# Reading an antibody interface on a carrier domain

The surface our binder covers is mostly helical. Hydrophobic side chains lie among charged ones, and an adjoining loop offers both nonpolar side chains and exposed backbone. It belongs to a carrier domain-containing protein from a Caulobacteraceae bacterium, and the binder is an antibody Fv.

Target sequence: MDGACPQRAPGERIGGMVAELLAKKGLPPVERDQNLRDAGLASLDIVHLMLAVEDDFGLVVPQDRMTPEAFRSIAAIEALVASLA

Starting design: VH: EVQLVQSGPEVKKPGASIKVSCRASGYNFATKPMTWVRQAPGQGLEWMGWIEPARGRTNSAQKFQGRVTMTTDTSTSTAYMEVRSLRSDDTAVYYCARPSFSLSTLILRYYWGQGTLVTVSS VL: DIVMTQSPLSLPVTLGQPASISCRSSRGLSEDEAGAFFNWFQQRPGQSPRRLIHNVSNRDSGVPDRFSGSGSRTDFTLKISRVEAEDVGVYYCMQLRFGIWTFGQGTKVEIK

Co-folded model of the target and the binder:
């Protein structure tokens, strides 16, 4: 960290993205381990979430890591981001 | 507003190298990948590769394997792209560019630098 | 590797007439993936590329409604319903996939 402006924890940032997307669809909030597809997010929503994660964390998600398992929950996405660090 | 300002035009001889700079403003440079694209005179656009500024990870098109190095300096918000062992067919306008995605709009935007003409002639 | 193939590569048109540009992707795209990553760009002489259409068929802000995009899986089309003088330039289809930008060869539109 550069010490000027501490960043939120990765899980909080991912949770915020998920919450924003759910709110746009009029869906209730989710728990950290809750399955996002079961919560009502369609395939296109998951693609939008991937783009948001790439944009926020400044990373490129490799094709072989863009899987239903990797994006199944906030916790899973946090693990993905950590593994790409 | 997002701006990408590139270094000025250059003339190089075959076998030399060129390092094009791209200074970014209006966003958090460290959190956004930077893409490099070129366009030879009268030709189409050609993707060269990308760099993640925070981690320094890169990916380059196979055509440029071994000749292209992309780096960043986060303290100056500047990305660099170097082509070594220049050939006359490396004459092109080189662009830095980045996609940007917003959950609020669900729109993927593209920001481009103004381009840098590199001429390789003997 | 994905190859994007445009047709035609040169398109002389008469002002006020329609124009149609095809793009074929060597790897099929799902509708959701195509909508998220498939774009059409315009490059006017001496300018940087400008996106016209995002997500296959959605016009960017400020793009006239005479431009439309359509397609799915491997085949995509950009149409200009009535060509105007300002439409001169080169048009590229483009796919963003896993950080890799793949452009078609470009279609040069000019007034005959």
């Amino acid at each position: 960290m550069d010490g000027a402006c501490p960043q939120r924890a990765p899980g909080e940032r991912i949770g915020g993205m998920v919450a924003e997307l759910l709110a746009k669809k009029g869906l209730p909030p989710v728990e950290r381990d809750q399955n996002l597809r079961d919560a009502g997010l369609a395939s296109l929503d998951i693609v939008h979430l991937m783009l948001a994660v790439e944009d926020d964390f400044g990373l490129v998600v490799p094709q072989d890591r863009m899987t239903p398992e990797a994006f199944r929950s906030i916790a899973a996405i946090e693990a993905l981001v950590a593994s790409l660090a | 507003e997002v701006q990408l300002v590139q270094s000025g035009p250059e003339v190089k001889k075959p076998g030399a190298s060129i390092k094009v700079s791209c200074r970014a403003s209006g966003y958090n440079f460290a959190t956004k990948p930077m893409t490099w694209v070129r366009q030879a005179p009268g030709q189409g656009l050609e993707w060269m590769g990308w760099i993640e500024p925070a981690r320094g990870r890169t990916n380059s098109a196979q055509k440029f394997q071994g000749r292209v190095t992309m780096t960043t300096d986060t303290s100056t918000s500047t990305a660099y792209m170097e082509v070594r062992s220049l050939r006359s067919d490396d004459t092109a306008v080189y662009y830095c560019a980045r996609p940007s995605f917003s959950l609020s709009t669900l729109i993927l935007r593209y920001y481009w630098g103004q381009g840098t003409l590199v001429t390789v002639s003997s | 590797d994905i190859v994007m193939t445009q047709s035609p590569l040169s398109l002389p048109v008469t002002l006020g007439q329609p124009a149609s540009i095809s793009c074929r992707s060597s790897r099929g795209l799902s509708e959701d993936e195509a909508g998220a990553f498939f774009n059409w760009f315009q490059q006017r002489p001496g300018q940087s590329p400008r996106r016209l259409i995002h997500n296959v068929s959605n016009r960017d802000s400020g793009v006239p409604d005479r431009f439309s995009g359509s397609g799915s899986r491997t085949d995509f089309t950009l149409k200009i319903s009535r060509v105007e003088a300002e439409d001169v330039g080169v048009y590229y289809c483009m796919q963003l996939r896993f950080g890799i930008w793949t452009f078609g060869q470009g279609t040069k539109v000019e007034i005959k």

Every structure and binding effect here is computed, so however plausible, none is a measurement. Numbering runs sequentially along each chain, without an antibody numbering scheme. Binder residues carry the label VH or VL, and unlabelled residues belong to the target. Each mutant is built on, and compared with, the working design, meaning the best one so far.

## 1. VH F101I and VL R27Y

VH F101, in CDR-H3, rests against the target's helical residues H48, L51 and A52, while its backbone hydrogen-bonds to D55. VL R27, in CDR-L1, only grazes Q63. With both substitutions, predicted binding is greatly diminished.

No reliable pose emerges, so there are no new contacts to inspect. The loss of the well-packed ring is the natural suspect, but this mutant alone cannot separate the two changes.

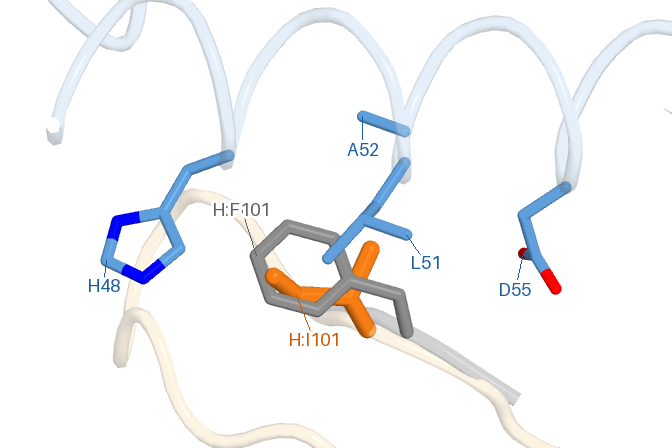
VH F101I beside target H48, L51, A52 and D55, with the old side chain in gray, the new one in orange and target residues in blue. Here and below, any dashes link polar atoms that lie close in one sampled model; the text goes by what most predictions agree on, which may be fewer bonds.

## 2. VH F101V

Here valine replaces the same ring over H48, L51 and A52, and nothing else changes. The variant looks like a far worse binder than the working design in the prediction.

Again the complex cannot be placed with confidence. Valine is hydrophobic, but it is short and branches next to the backbone, so it probably cannot cover the helix face as a broad, flat ring does.

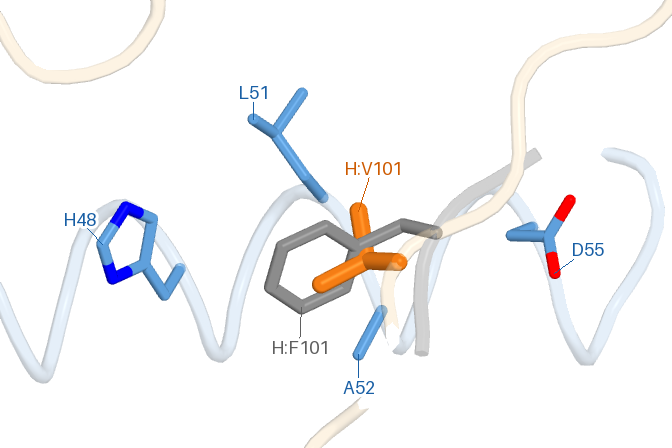
VH F101V with target H48, L51, A52 and D55.

## 3. VH L103F

Further along CDR-H3, VH L103 nestles among M17, E20, L21 and A52, where two target helices meet. As far as predicted binding goes, phenylalanine here is detrimental.

The ring reaches the same residues and its backbone gains a hydrogen bond to K24. VH R57 also bonds to the V60 backbone, while VH S104 loses its backbone bond to E20. The contacts do not clearly explain the decline, though a site suited to leucine may accept a rigid ring only with strain.

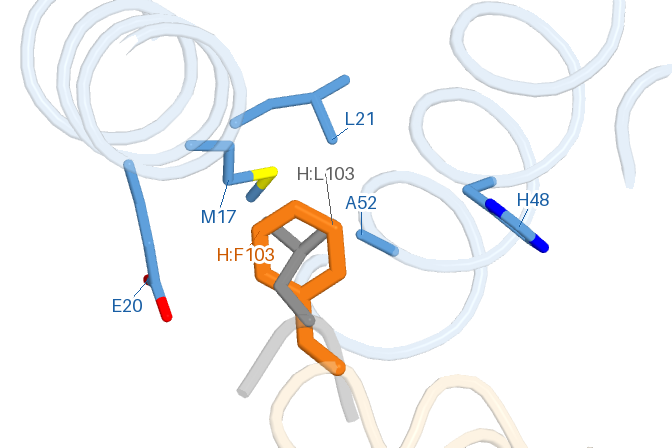
VH L103F with target M17, E20, L21, H48 and A52.

## 4. VH E52D and VH R55Y

Both positions lie in CDR-H2. VH E52 lies against L59 and hydrogen-bonds to the V60 backbone. VH R55 bonds to the backbone of F57 and G58 and leans on L59 and A85. Following these substitutions, the target is expected to be bound about as well as before.

Aspartate keeps the L59 contact and tyrosine keeps L59 and A85, but their predecessors' hydrogen bonds disappear. VH R57 now bonds to the V60 backbone, which may compensate. The working design stays unchanged.

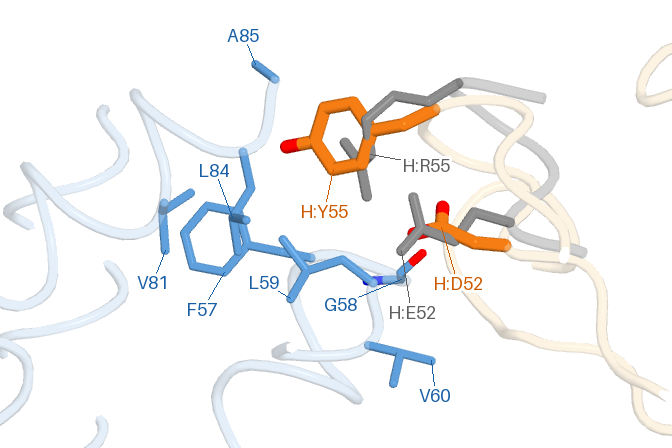
VH R55Y and VH E52D with target F57, G58, L59, V60, V81, L84 and A85.

## 5. VH F101I

Isoleucine now replaces the ring on H48, L51 and A52 without an accompanying VL change. Modelled binding is sharply diminished.

There is no trustworthy pose, and we learn that this substitution is enough to account for the first mutant's result. Being larger than valine does not help, which suggests that the site needs more than a branched hydrophobic group.

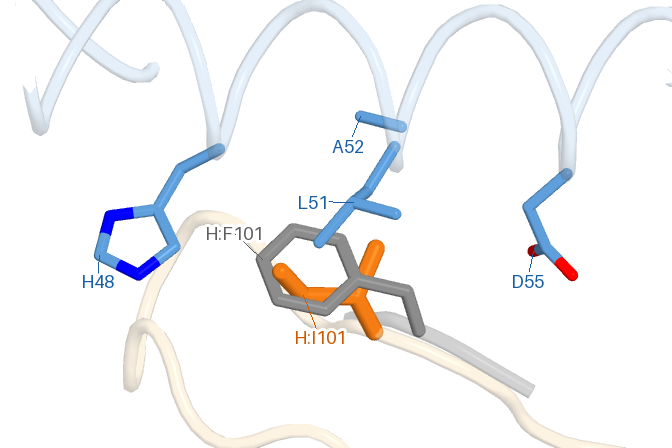
VH F101I with target H48, L51, A52 and D55.

## 6. VH R55S and VH F101L

Serine replaces the arginine that reaches F57, G58, L59 and A85, and leucine replaces the ring on H48, L51 and A52. The computed result looks like a much worse binder than the working design.

No dependable pose is found. Leucine lacks the branch beside the backbone that valine and isoleucine share, so the missing aromatic ring is the simplest common explanation. The serine may also contribute, however.

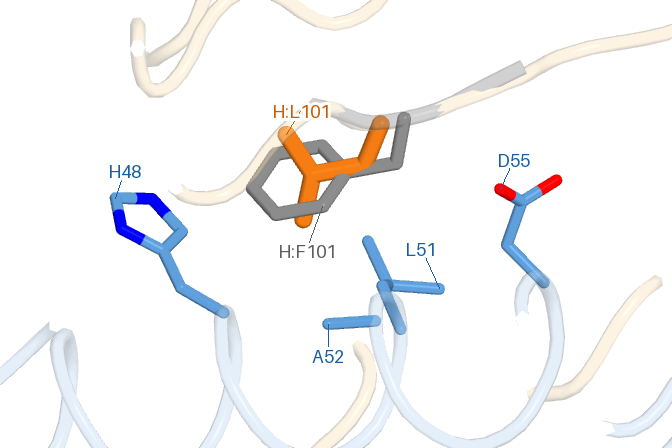
VH F101L with target H48, L51, A52 and D55.

## 7. VH T31Y and VL F98W

VH T31, in CDR-H1, makes a backbone-to-backbone hydrogen bond with G58. VL F98, in CDR-L3, sits on P62, Q63 and M66. For predicted binding, this pair of substitutions is neutral, and it is not kept.

Tyrosine only brushes G58, while tryptophan covers the same residues as phenylalanine. VH R55 adds packing and a hydrogen bond at L84, VH F101 settles against D55, and VH S104 loses its bond to E20. The patch around P62 seems to have room for a larger ring, with no evident reward.

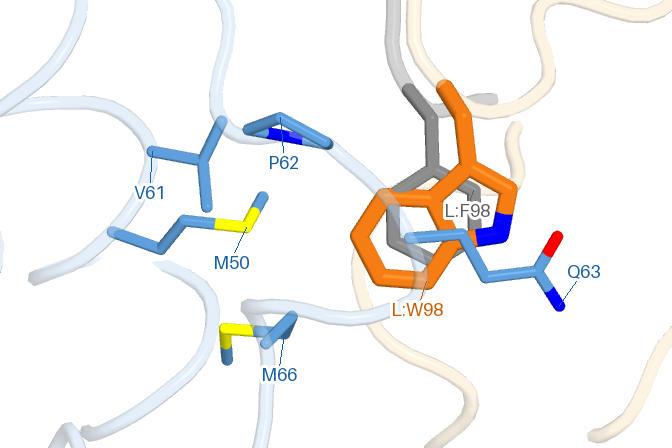
VL F98W with target M50, V61, P62, Q63 and M66.

## 8. VH R55D and VL F37D

VH R55 donates hydrogen bonds to the backbone of F57 and G58, and VL F37, in CDR-L1, covers V47, M50 and L51. Following their replacement by aspartate, the target is predicted to be bound far less well.

The mutant has no convincing pose. A carboxylate cannot donate hydrogen bonds to backbone carbonyls, and burying one against a hydrophobic patch costs it its water. Either effect could be responsible, or both.

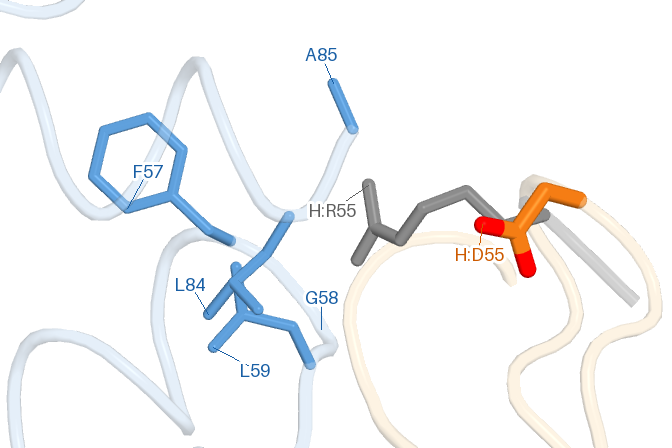
VH R55D, overlaid on the working design's pose, with target F57, G58, L59, L84 and A85.

## 9. VH S104G

VH S104, in CDR-H3, uses its backbone to hydrogen-bond with E20 and K24. In the glycine mutant, predicted binding is preserved.

The K24 bond remains, the E20 bond goes, and VH R55 gains one to the L84 backbone. Since this position works through its main chain, the side chain probably matters little. The working design retains serine.

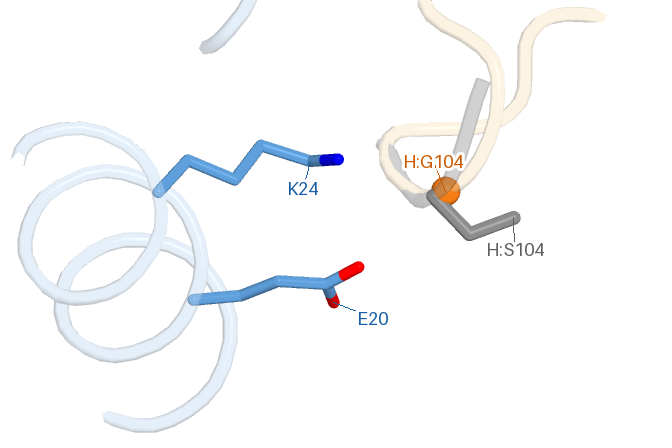
VH S104G with target E20 and K24.

## 10. VH P53V and VL F37L

VH P53, in CDR-H2, has no consistent contact with the target, whereas VL F37 lies across V47, M50 and L51. This variant looks like a better binder in the model, and it becomes the working design.

Valine stays clear of the target too, and leucine keeps V47 and L51 but releases M50. Also lost are the hydrogen bonds from VH T31 to G58 and VH S104 to E20, along with the packing of VH K32 on D55. These losses do not explain a gain. Leucine may fit the patch more comfortably, or replacing proline may relax CDR-H2, but we cannot credit either alone.

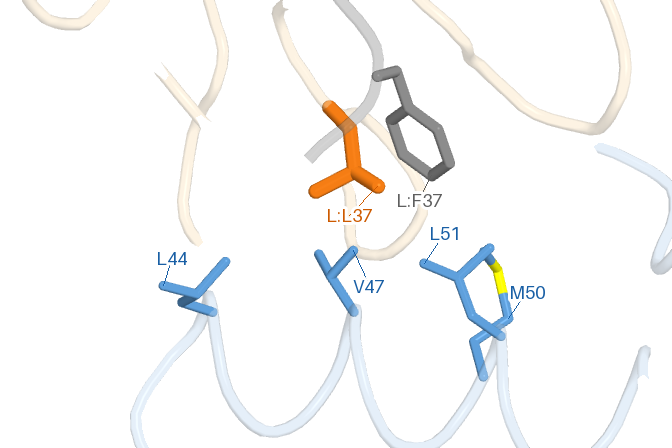
VL F37L with target L44, V47, M50 and L51.

## 11. VH R55N and VL R97H

In the new working design, VH R55 still bonds to the backbone of F57 and G58 and rests on L59. VL R97, in CDR-L3, has no settled target contact. As far as computed binding goes, the pair is beneficial, and both substitutions are carried forward.

Asparagine only skims L59 and L84, while histidine hydrogen-bonds to Q63. The VH T31 bond to G58 returns, VH R98 forms a salt bridge with D55, and the VH L103 backbone bonds to K24. Meanwhile, VH P33 leaves V60 and VL L37 leaves V47. The histidine bond is a plausible contributor, though it is not tested separately. The arginine's bonds to the loop appear dispensable.

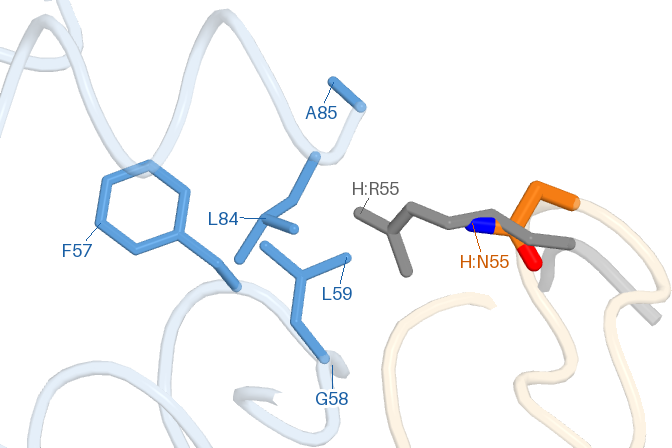
VH R55N with target F57, G58, L59, L84 and A85.

## 12. VH L106G

VH L106, in CDR-H3, lies against K24 and H48. Following removal of its side chain, the target is expected to be bound about as well as by the working design, so leucine stays.

Glycine scarcely reaches H48, but VH L103 now contacts that histidine, and the VH R98 salt bridge to D55 is lost. The neighbouring leucine may partly fill the vacancy.

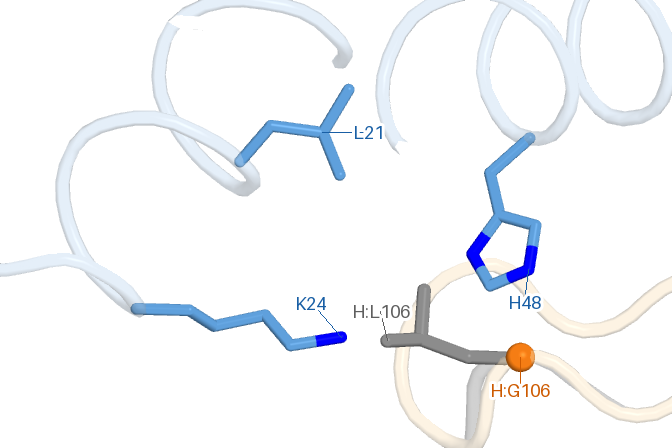
VH L106G with target L21, K24 and H48.

## 13. VL G35S

VL G35, in CDR-L1, makes only glancing contact with L44. In the serine mutant, modelled binding is preserved, and the substitution is not adopted.

Serine does pack against L44. A small polar group probably gains little from meeting a leucine, so an added contact need not mean a better design.

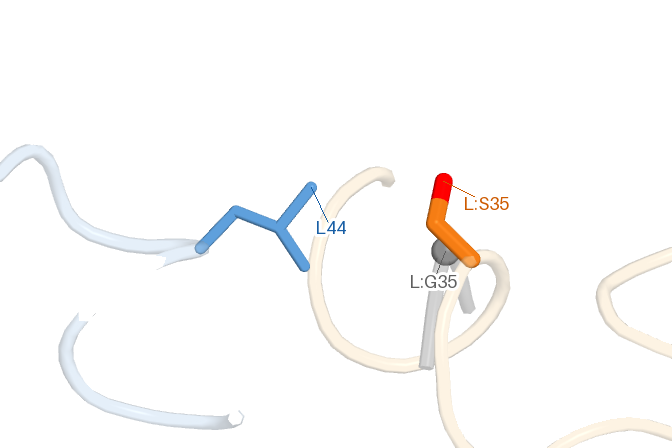
VL G35S with target L44.

## 14. VH S104E and VL G35N

VH S104 now bonds through its backbone to K24 alone, and VL G35 lightly touches L44. The predicted complex looks neither better nor worse than the working design, which is retained.

Glutamate keeps the backbone bond without forming a salt bridge to K24, and asparagine remains at the fringe of L44. Together with the earlier glycine and serine mutants, this suggests that both positions are tolerant.

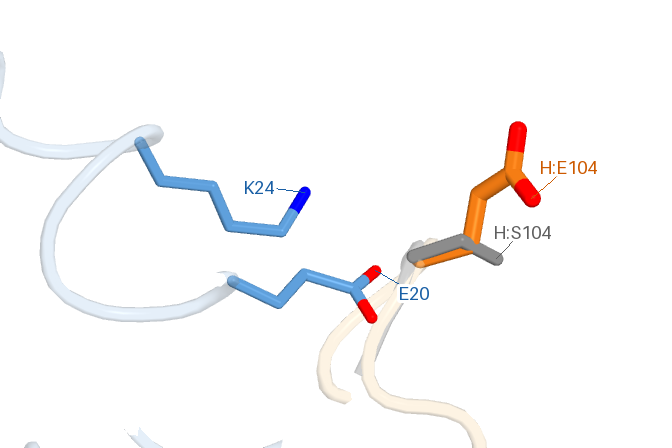
VH S104E with target E20 and K24.

## 15. VH P99R

VH P99, near the base of CDR-H3, makes only faint contact with D55. For predicted binding, arginine here is beneficial, and the mutant becomes the working design.

The new side chain forms a salt bridge with E54, while the VH R98 bridge to D55 and the VH T31 bond to G58 disappear. Because this is a lone substitution, the gain belongs to it. The likely reason is that a long, positive side chain reaches an acidic residue that proline cannot engage, although a change in loop flexibility may also help.

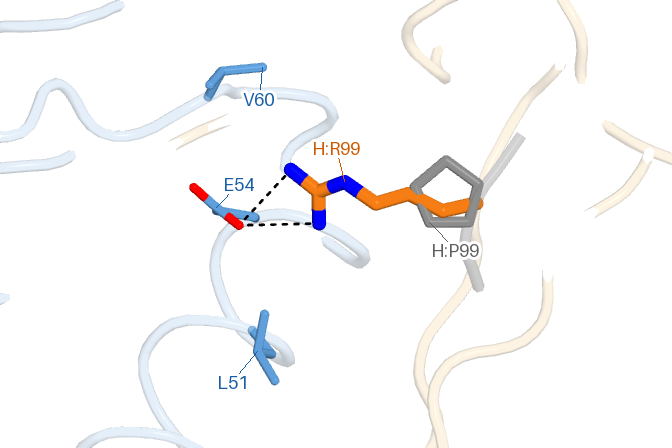
VH P99R with target L51, E54 and V60.

## What this target asks of a binder

The best design overall carries VH P53V, VH R55N, VH P99R, VL F37L and VL R97H. It is predicted to bind far better than the starting design, with a confidently modelled interface.

Final design: VH: EVQLVQSGPEVKKPGASIKVSCRASGYNFATKPMTWVRQAPGQGLEWMGWIEVANGRTNSAQKFQGRVTMTTDTSTSTAYMEVRSLRSDDTAVYYCARRSFSLSTLILRYYWGQGTLVTVSS VL: DIVMTQSPLSLPVTLGQPASISCRSSRGLSEDEAGALFNWFQQRPGQSPRRLIHNVSNRDSGVPDRFSGSGSRTDFTLKISRVEAEDVGVYYCMQLHFGIWTFGQGTKVEIK

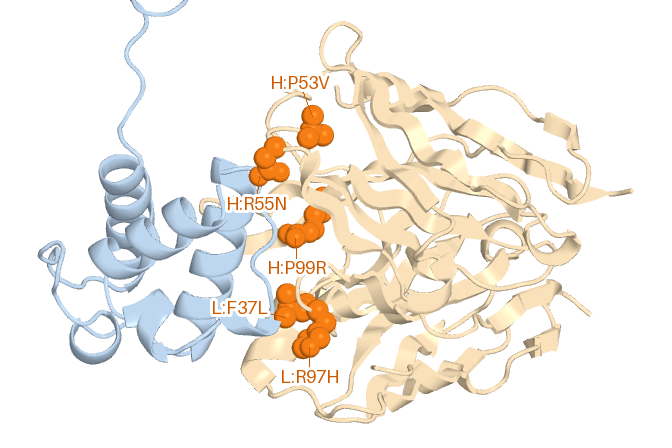
The final complex, with the target in pale blue, the binder in pale orange and side chains that differ from the start as orange spheres.

The predictions favor a hydrophobic centre, with phenylalanine at VH 101 over H48, L51 and A52, and leucine at VH 103 between the helices. Leucines at VL 37 and VH 108 also cover L51, while aromatic VL F98 meets M50, P62, Q63 and M66. Beside this centre, they favor positive charge facing the target's acidic residues, with VH R99 at E54 and VH K32 at D55.

Along the target's loop, the final model places VH P33 on G58 and VH W50 on V60, with VH E52 and VH R57 bonding to the V60 backbone. These roles are not tested individually. VH 104, VH 106 and VL 35 appear forgiving, and VH 55 need not be arginine.

The predictions argue against aliphatic replacements for VH F101, phenylalanine at VH 103, and the pair of aspartates at VH 55 and VL 37. They favor keeping the fitted hydrophobic centre intact and adding complementary charge beside it.